The binder covers a mostly helical surface of its target, a predicted DNA-binding protein of the MmcQ/YjbR family from Eubacteriales. Charged side chains surround exposed methionines and isoleucines there, beside loops rich in aromatic residues.

Target sequence: MNRSELEKFISDNYVCTSDFPWMQYPNFRVFRHPNNKKWFAVIMDIPKNKIGLPSDDIISVVNLKSDPIMVGSLLRENGFYPAYHMTKSSWISVVLEGSADDEKIKMLLDISFEATAVK

Starting minibinder, 90 residues: GPKTRLDYAKELVDDMRADAIAQGDPEALARVEVLGAALIAYFVELGDKPAQPSNAAQYLNADEDDDEEVFVAPMKAELTDEELEAYYNQ

Modelled complex:
């Protein structure tokens, strides 16, 4: 699942709004709950070196909110990296079109959406 | 057949449990069992449907993360990626 497919999936399946809050990073897109404005997904095109990989190739990543215990286990898997641009204890970066299966990404997306919905 | 969201949730819970056991931390293991049970129950009820608001958030540490969204850079910042990371990861 590429970035465009994920963006469509989120828009079609979740009650959300989205925006591009950083002028200097016009491709960084935030998906939010309409009622509390909290973020549940952040999609970015970034050089691989921003997540510690030895390359300047541009990749798409999605940042998802996750329990710190879940973050610890996920970081042991290929395709999961310490969150870029967000708090590393409770967010995880997932490389799109990488080792993470689409259904696993959707599972983690469901967790992030639920975790940010309550206040 | 191919793995479902519930299958992946079960695998993640198994990984968390294994990590807690390897650390020899009974409090971490106890928390994994509570969190894992909530995750499995959530995905059993959800099936393949998109997420909907529920009470599961209390087990997913929703309260822990309220302050973290204020770390986001200003919308008009001219900072480089490295400067933004330094700003947020101090």
């Amino acid at each position: 699942m590429n970035r465009s497919e994920l963006e469509k999936f989120i828009s079609d399946n979740y009650v959300c709004t989205s925006d591009f809050p950083w002028m200097q990073y016009p491709n960084f897109r935030v998906f939010r709950h309409p009622n509390n404005k909290k973020w549940f997904a952040v999609i970015m095109d970034i050089p691989k070196n921003k997540i510690g990989l030895p390359s300047d190739d541009i990749i798409s990543v999605v940042n998802l909110k996750s329990d710190p215990i879940m973050v610890g286990s996920l970081l042991r898997e290929n395709g999961f990296y310490p969150a870029y641009h967000m708090t590393k204890s409770s967010w995880i970066s997932v490389v799109l079109e990488g080792s993470a299966d689409d259904e696993k990404i959707k599972m983690l997306l469901d967790i992030s959406f639920e975790a940010t919905a309550v206040k | 057949g191919p793995k479902t969201r519930l299958d992946y949730a079960k695998e993640l819970v198994d990984d968390m449990r294994a990590d807690a056991i390897a650390q020899g931390d009974p409090e971490a293991l106890a928390r994994v069992e509570v969190l894992g049970a909530a995750l499995i129950a959530y995905f059993v009820e959800l099936g393949d449907k998109p997420a909907q608001p529920s009470n599961a958030a209390q087990y997913l540490n929703a309260d822990e993360d309220d302050d973290e969204e204020v770390f986001v850079a200003p919308m008009k910042a001219e900072l480089t990626d490295e400067e933004l990371e330094a700003y947020y990861n101090q």

All structures and effects on binding here are computed, reflecting how a structure prediction model judges the interface, and none is measured. Each design is compared with its parent, the best design so far.

## Positions 69 and 71

What does p.Glu69Ile/p.Phe71Trp do in binder helix 3? The design ranks about the same, and the parent stays. Position 69 loses contact with target Lys38 and Trp39, while the new tryptophan reaches target Trp22. Loss and gain may cancel.

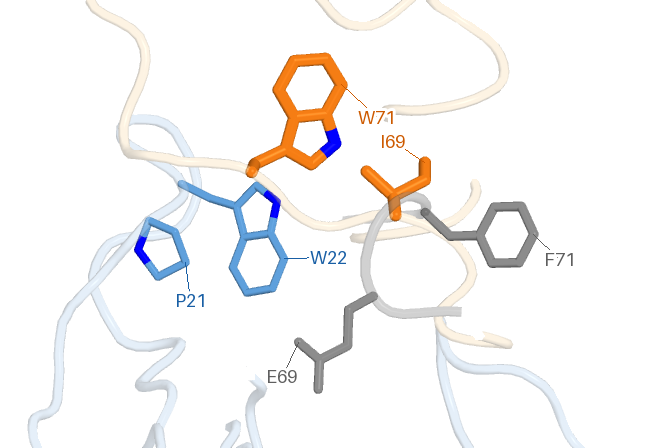
The p.Glu69Ile/p.Phe71Trp substitutions with target Pro21 and Trp22, showing old side chains in gray, new ones in orange and target residues in blue. In every panel, a dashed line is a polar contact in that particular model; the text follows the consensus of the predictions, so the two can differ.

## Position 74

How does p.Pro74Ser fare? It ranks better and becomes the parent. The proline has no steady target contact, whereas serine hydrogen-bonds to target His85. The pose shifts, bringing binder Asp67 against target Trp39 and Met86. Removing a proline may also let helix 3 form more regularly.

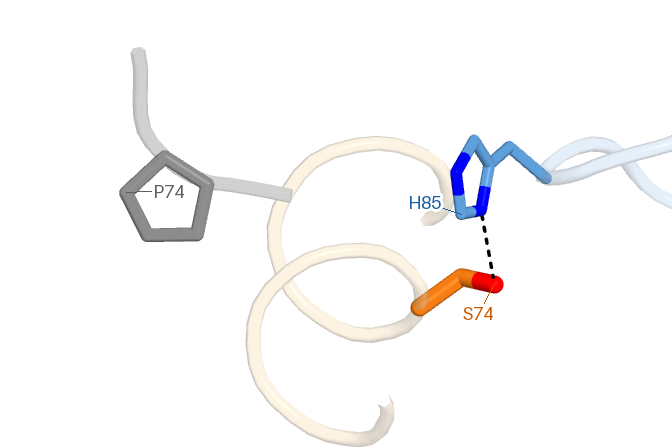
The p.Pro74Ser substitution beside target His85.

## Positions 46 and 78

Does p.Leu46Tyr/p.Glu78Asp matter? Computed binding holds level, so neither substitution is kept. In helix 2, Leu46 only grazes target Asp110, and tyrosine finds no steady partner. In helix 3, the shorter Asp78 still touches target His85 but loses target Lys50 and Tyr84.

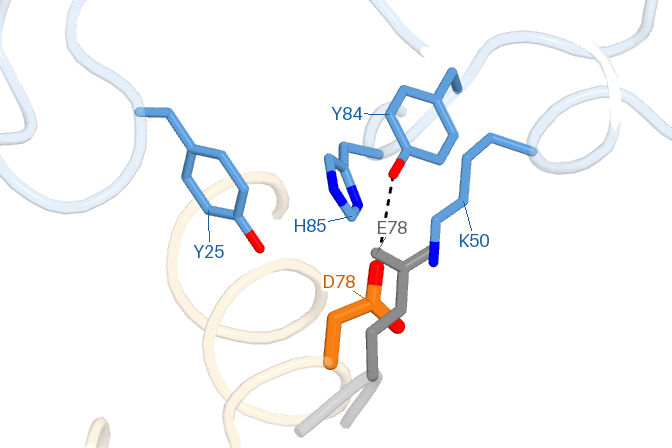
The p.Glu78Asp substitution with target Lys50, Tyr84 and His85.

## Position 65

What follows from p.Asp65Glu? By the model, the design is about as likely to bind, and the parent remains. Either acid hydrogen-bonds to target Thr87, suggesting that this binder loop accommodates the extra length.

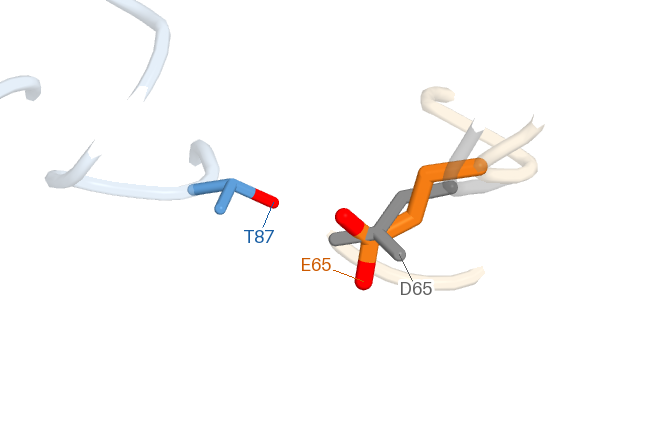
The p.Asp65Glu substitution beside target Thr87.

## Position 5

How does helix 1 respond to p.Arg5Lys? The ranking hardly moves, so arginine stays. Lysine keeps the salt bridge to target Asp110 and the packing against target Lys106 and Met107. It loses the bridge to target Glu103, which appears dispensable.

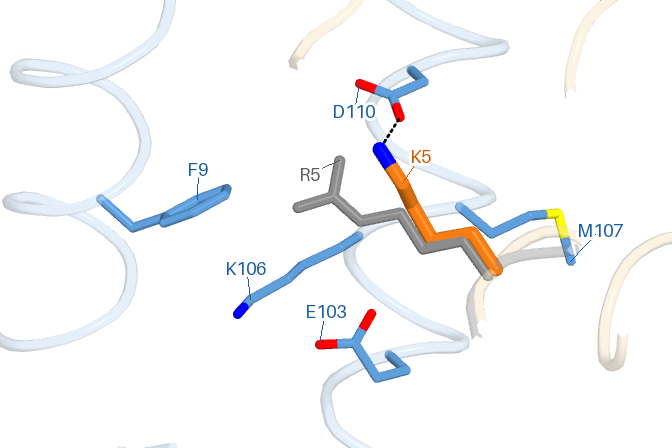
The p.Arg5Lys substitution with target Glu103, Lys106, Met107 and Asp110.

## Positions 57 and 65

What comes of p.Ala57Lys/p.Asp65Met? The design is expected to bind much like the parent and is set aside. Like alanine, Lys57 lies against target Glu114, but it also reaches target Lys119 and hydrogen-bonds to the target backbone at Ala115 and Ala117. Met65 gives up the hydrogen bond to target Thr87, possibly offsetting that gain.

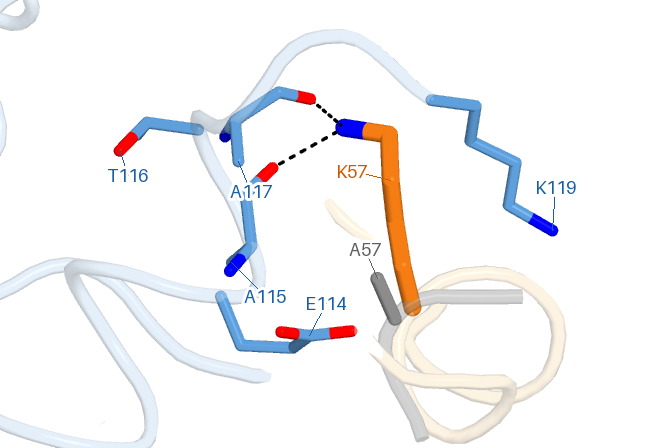
The p.Ala57Lys substitution with target Glu114, Ala115, Ala117 and Lys119.

## Position 78

What does p.Glu78Asp do alone? Computed binding is essentially unchanged, and glutamate stays. This time aspartate keeps the hydrogen bond to target Tyr84 along with the contact with target His85. The salt bridge to target Lys50 is again lost, so it seems to contribute little.

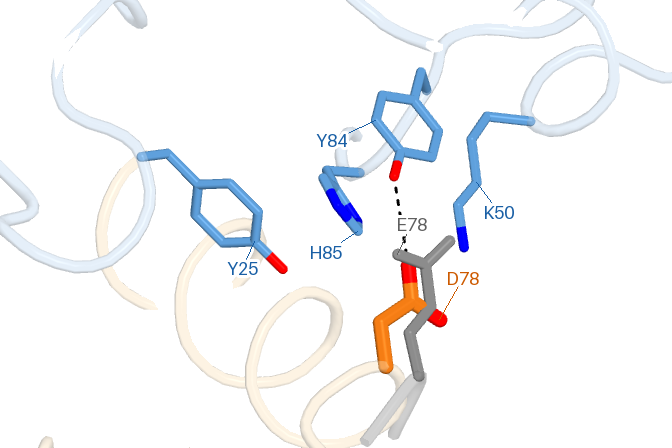
The lone p.Glu78Asp substitution with target Tyr25, Lys50, Tyr84 and His85.

## Positions 5 and 61

Where does p.Arg5Glu/p.Asn61Met rank? It ranks far worse and is dropped. Glu5 keeps none of arginine's contacts, and Met61 loses the backbone hydrogen bond to target Asp67 and the packing against target Pro68. The pose shifts, and binder Tyr8 leaves target Asp101, Glu103 and Lys104. Repulsion of Glu5 by target Glu103 and Asp110 is plausible, given that lysine is tolerated here, but Met61 may share the blame.

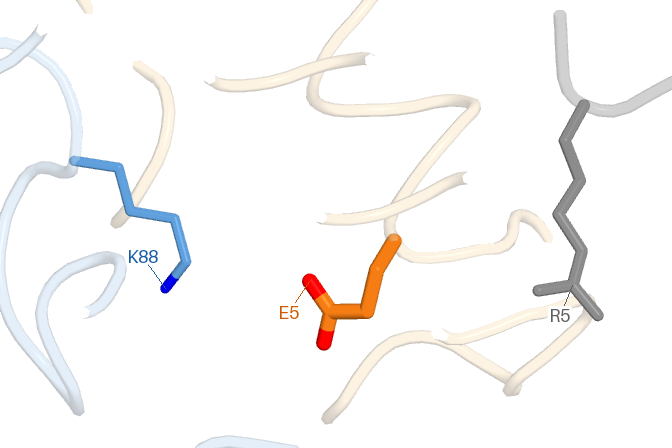
The p.Arg5Glu substitution with target Lys88, the old binder overlaid on the new pose.

## Positions 57 and 60

Does p.Ala57Arg/p.Leu60Tyr change the prediction? The design ranks alongside the parent, which is retained. Arg57 reaches target Lys119 and the nearby backbone, much as lysine does. Tyr60 keeps leucine's contacts with target Ile111 and Ala115 and adds target Met70 and Glu114. The added contacts bring no evident benefit.

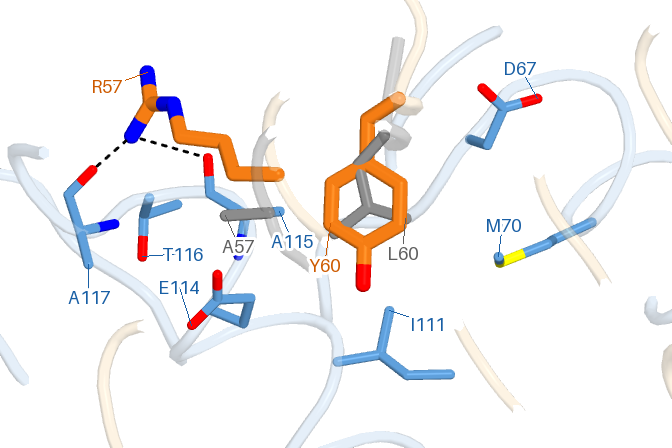
The p.Ala57Arg/p.Leu60Tyr substitutions with target Met70, Ile111, Glu114, Ala115 and Ala117.

## Position 19

What is the effect of p.Asp19Glu in helix 1? Predicted binding stays level, so aspartate remains. Both acids hydrogen-bond to target Ser73 and pair with target Arg76, and glutamate's extra packing against them apparently adds little.

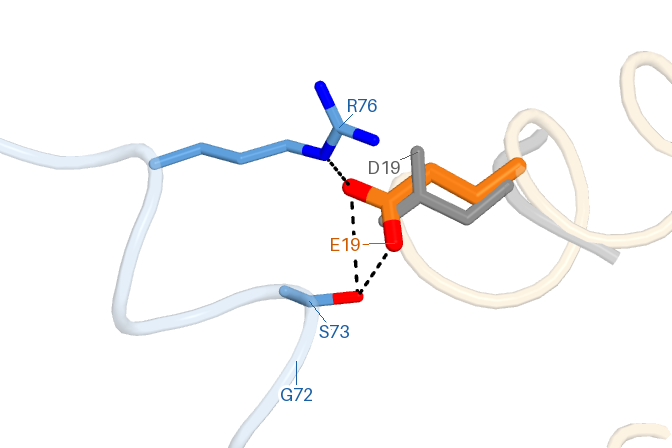
The p.Asp19Glu substitution beside target Ser73 and Arg76.

## Positions 5 and 75

How does p.Arg5Lys/p.Met75Asn compare? The model finds it about as likely to bind, and the parent stands. Lys5 again holds target Asp110 but not Glu103. Asn75 loses methionine's packing against target Trp22, Tyr25 and His85, and the pose shifts. The contacts do not explain why this costs so little.

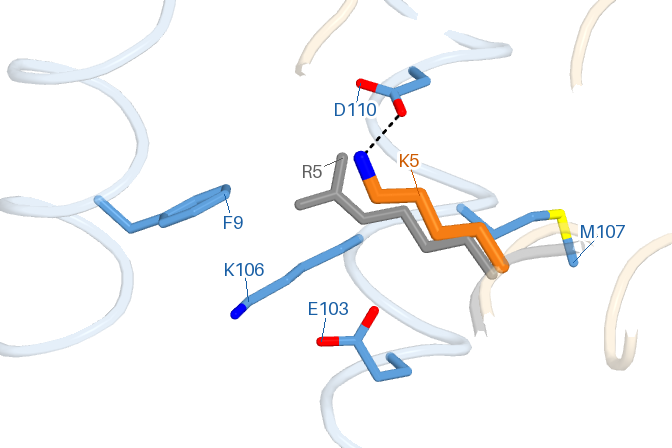
The p.Arg5Lys substitution in this pair, with target Glu103, Met107 and Asp110.

## Positions 43 and 59

What happens with p.Phe43Asp/p.Tyr59Phe? Computed binding goes down, and the pair is discarded. Phe43 in helix 2 rests on target Met107, Asp110 and Ile111, whereas aspartate loses that packing and puts a negative charge near target Asp110. Position 59 loses only a faint contact with target Asp67, so Asp43 is the likelier cause, though it is not tested alone.

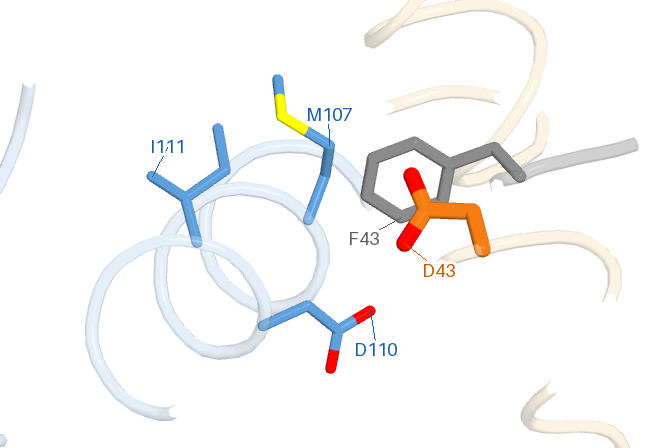
The p.Phe43Asp substitution with target Met107, Asp110 and Ile111.

## Positions 9 and 62

What does the model make of p.Ala9Val/p.Ala62Val? The design is expected to be a stronger binder and becomes the parent. Val9 in helix 1 meets target Met107, as alanine does, while Val62 in the loop turns a glancing contact with target Lys65 into steady packing. Slightly larger nonpolar groups may fill these spaces better, but their contributions cannot be separated.

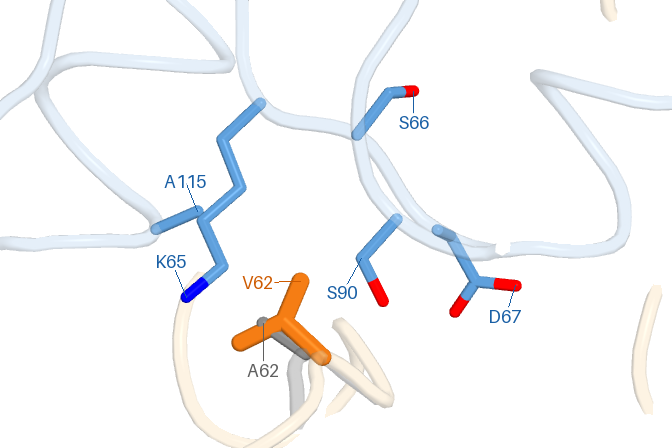
The p.Ala62Val substitution with target Lys65, Ser66 and Ala115.

## Positions 56 and 79

How does p.Ala56Leu/p.Leu79Met fare in the binder's loops? Computed binding goes up, and both substitutions are carried forward. Leu56 settles against target Glu114 and Met79 against target Tyr25, partners that the old side chains only brush. Binder Tyr42 also gains a hydrogen bond to target Glu114. Longer reach may help at either position or both.

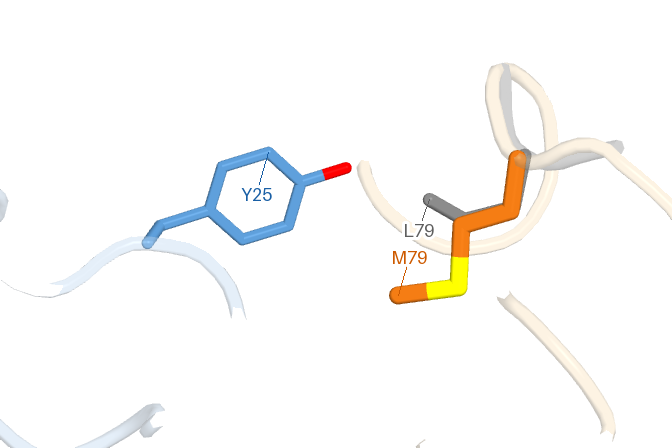
The p.Leu79Met substitution beside target Tyr25.

## Positions 19 and 31

Does p.Asp19Asn/p.Arg31Asn move the ranking? It stays about even, and the parent is kept. Asn19 hydrogen-bonds to target Ser73 and Arg76, while binder Asp15 takes over the salt bridge to that arginine, perhaps compensating. Asn31 in helix 2 loses the bridge to target Asp67 and most of the contact with target Ile69.

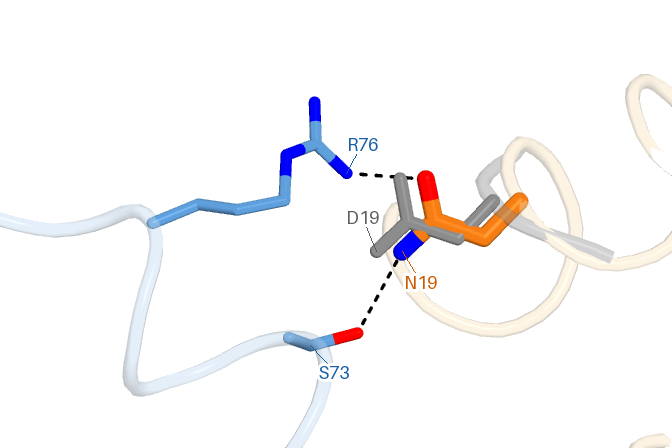
The p.Asp19Asn substitution beside target Ser73 and Arg76.

## Positions 71 and 75

What results from p.Phe71Leu/p.Met75Phe? The design is less likely to bind, by the model, and is not kept. In this parent, Phe71 nestles among target Trp22, Phe28, Trp39, Met44, His85 and Met86, of which leucine retains only Trp39 and Met86. Phe75 covers the others but leaves target Tyr25, and the binder's loop loses contact with target Thr87. The ring seems better placed at 71, although either substitution could be responsible.

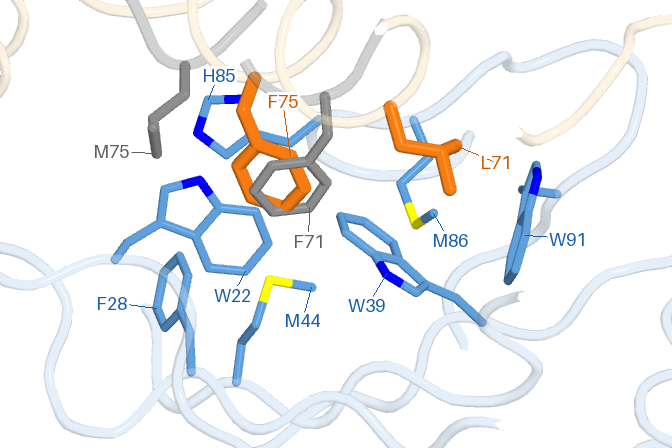
The p.Phe71Leu/p.Met75Phe substitutions with target Trp22, Phe28, Trp39, Met44, His85 and Met86.

## What the predictions favor

The best design carries p.Ala9Val/p.Ala56Leu/p.Ala62Val/p.Pro74Ser/p.Leu79Met and ranks far better than the start.

Final sequence: GPKTRLDYVKELVDDMRADAIAQGDPEALARVEVLGAALIAYFVELGDKPAQPSNLAQYLNVDEDDDEEVFVASMKAEMTDEELEAYYNQ

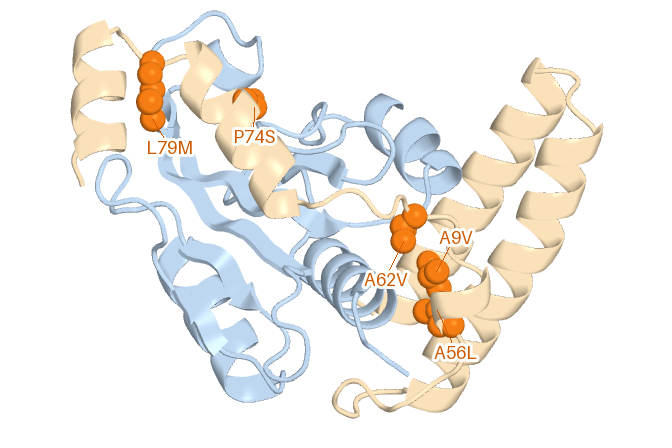
The final complex, with the target in pale blue, the binder in pale orange and side chains that differ from the start as orange spheres.

Against the target helix bearing Met107, Asp110 and Ile111, the predictions favor arginine or lysine at binder position 5 and a hydrophobic ring at 43. Against the target's aromatic loops, they favor phenylalanine at binder position 71 and serine, a small hydrogen-bonding residue, at 74. Nonpolar packing from the binder pairs Val9 with Val62 and Leu56 with Met79 completes the fit, though only Ser74 shows its benefit alone.

Changes of acid length at binder positions 19, 65 and 78 make little predicted difference, as do the designs with long basic residues at 57. The predictions argue against proline at 74 and, on the evidence of paired substitutions, against moving the ring from 71 to 75 or placing an acid at 5 or 43, near target Asp110.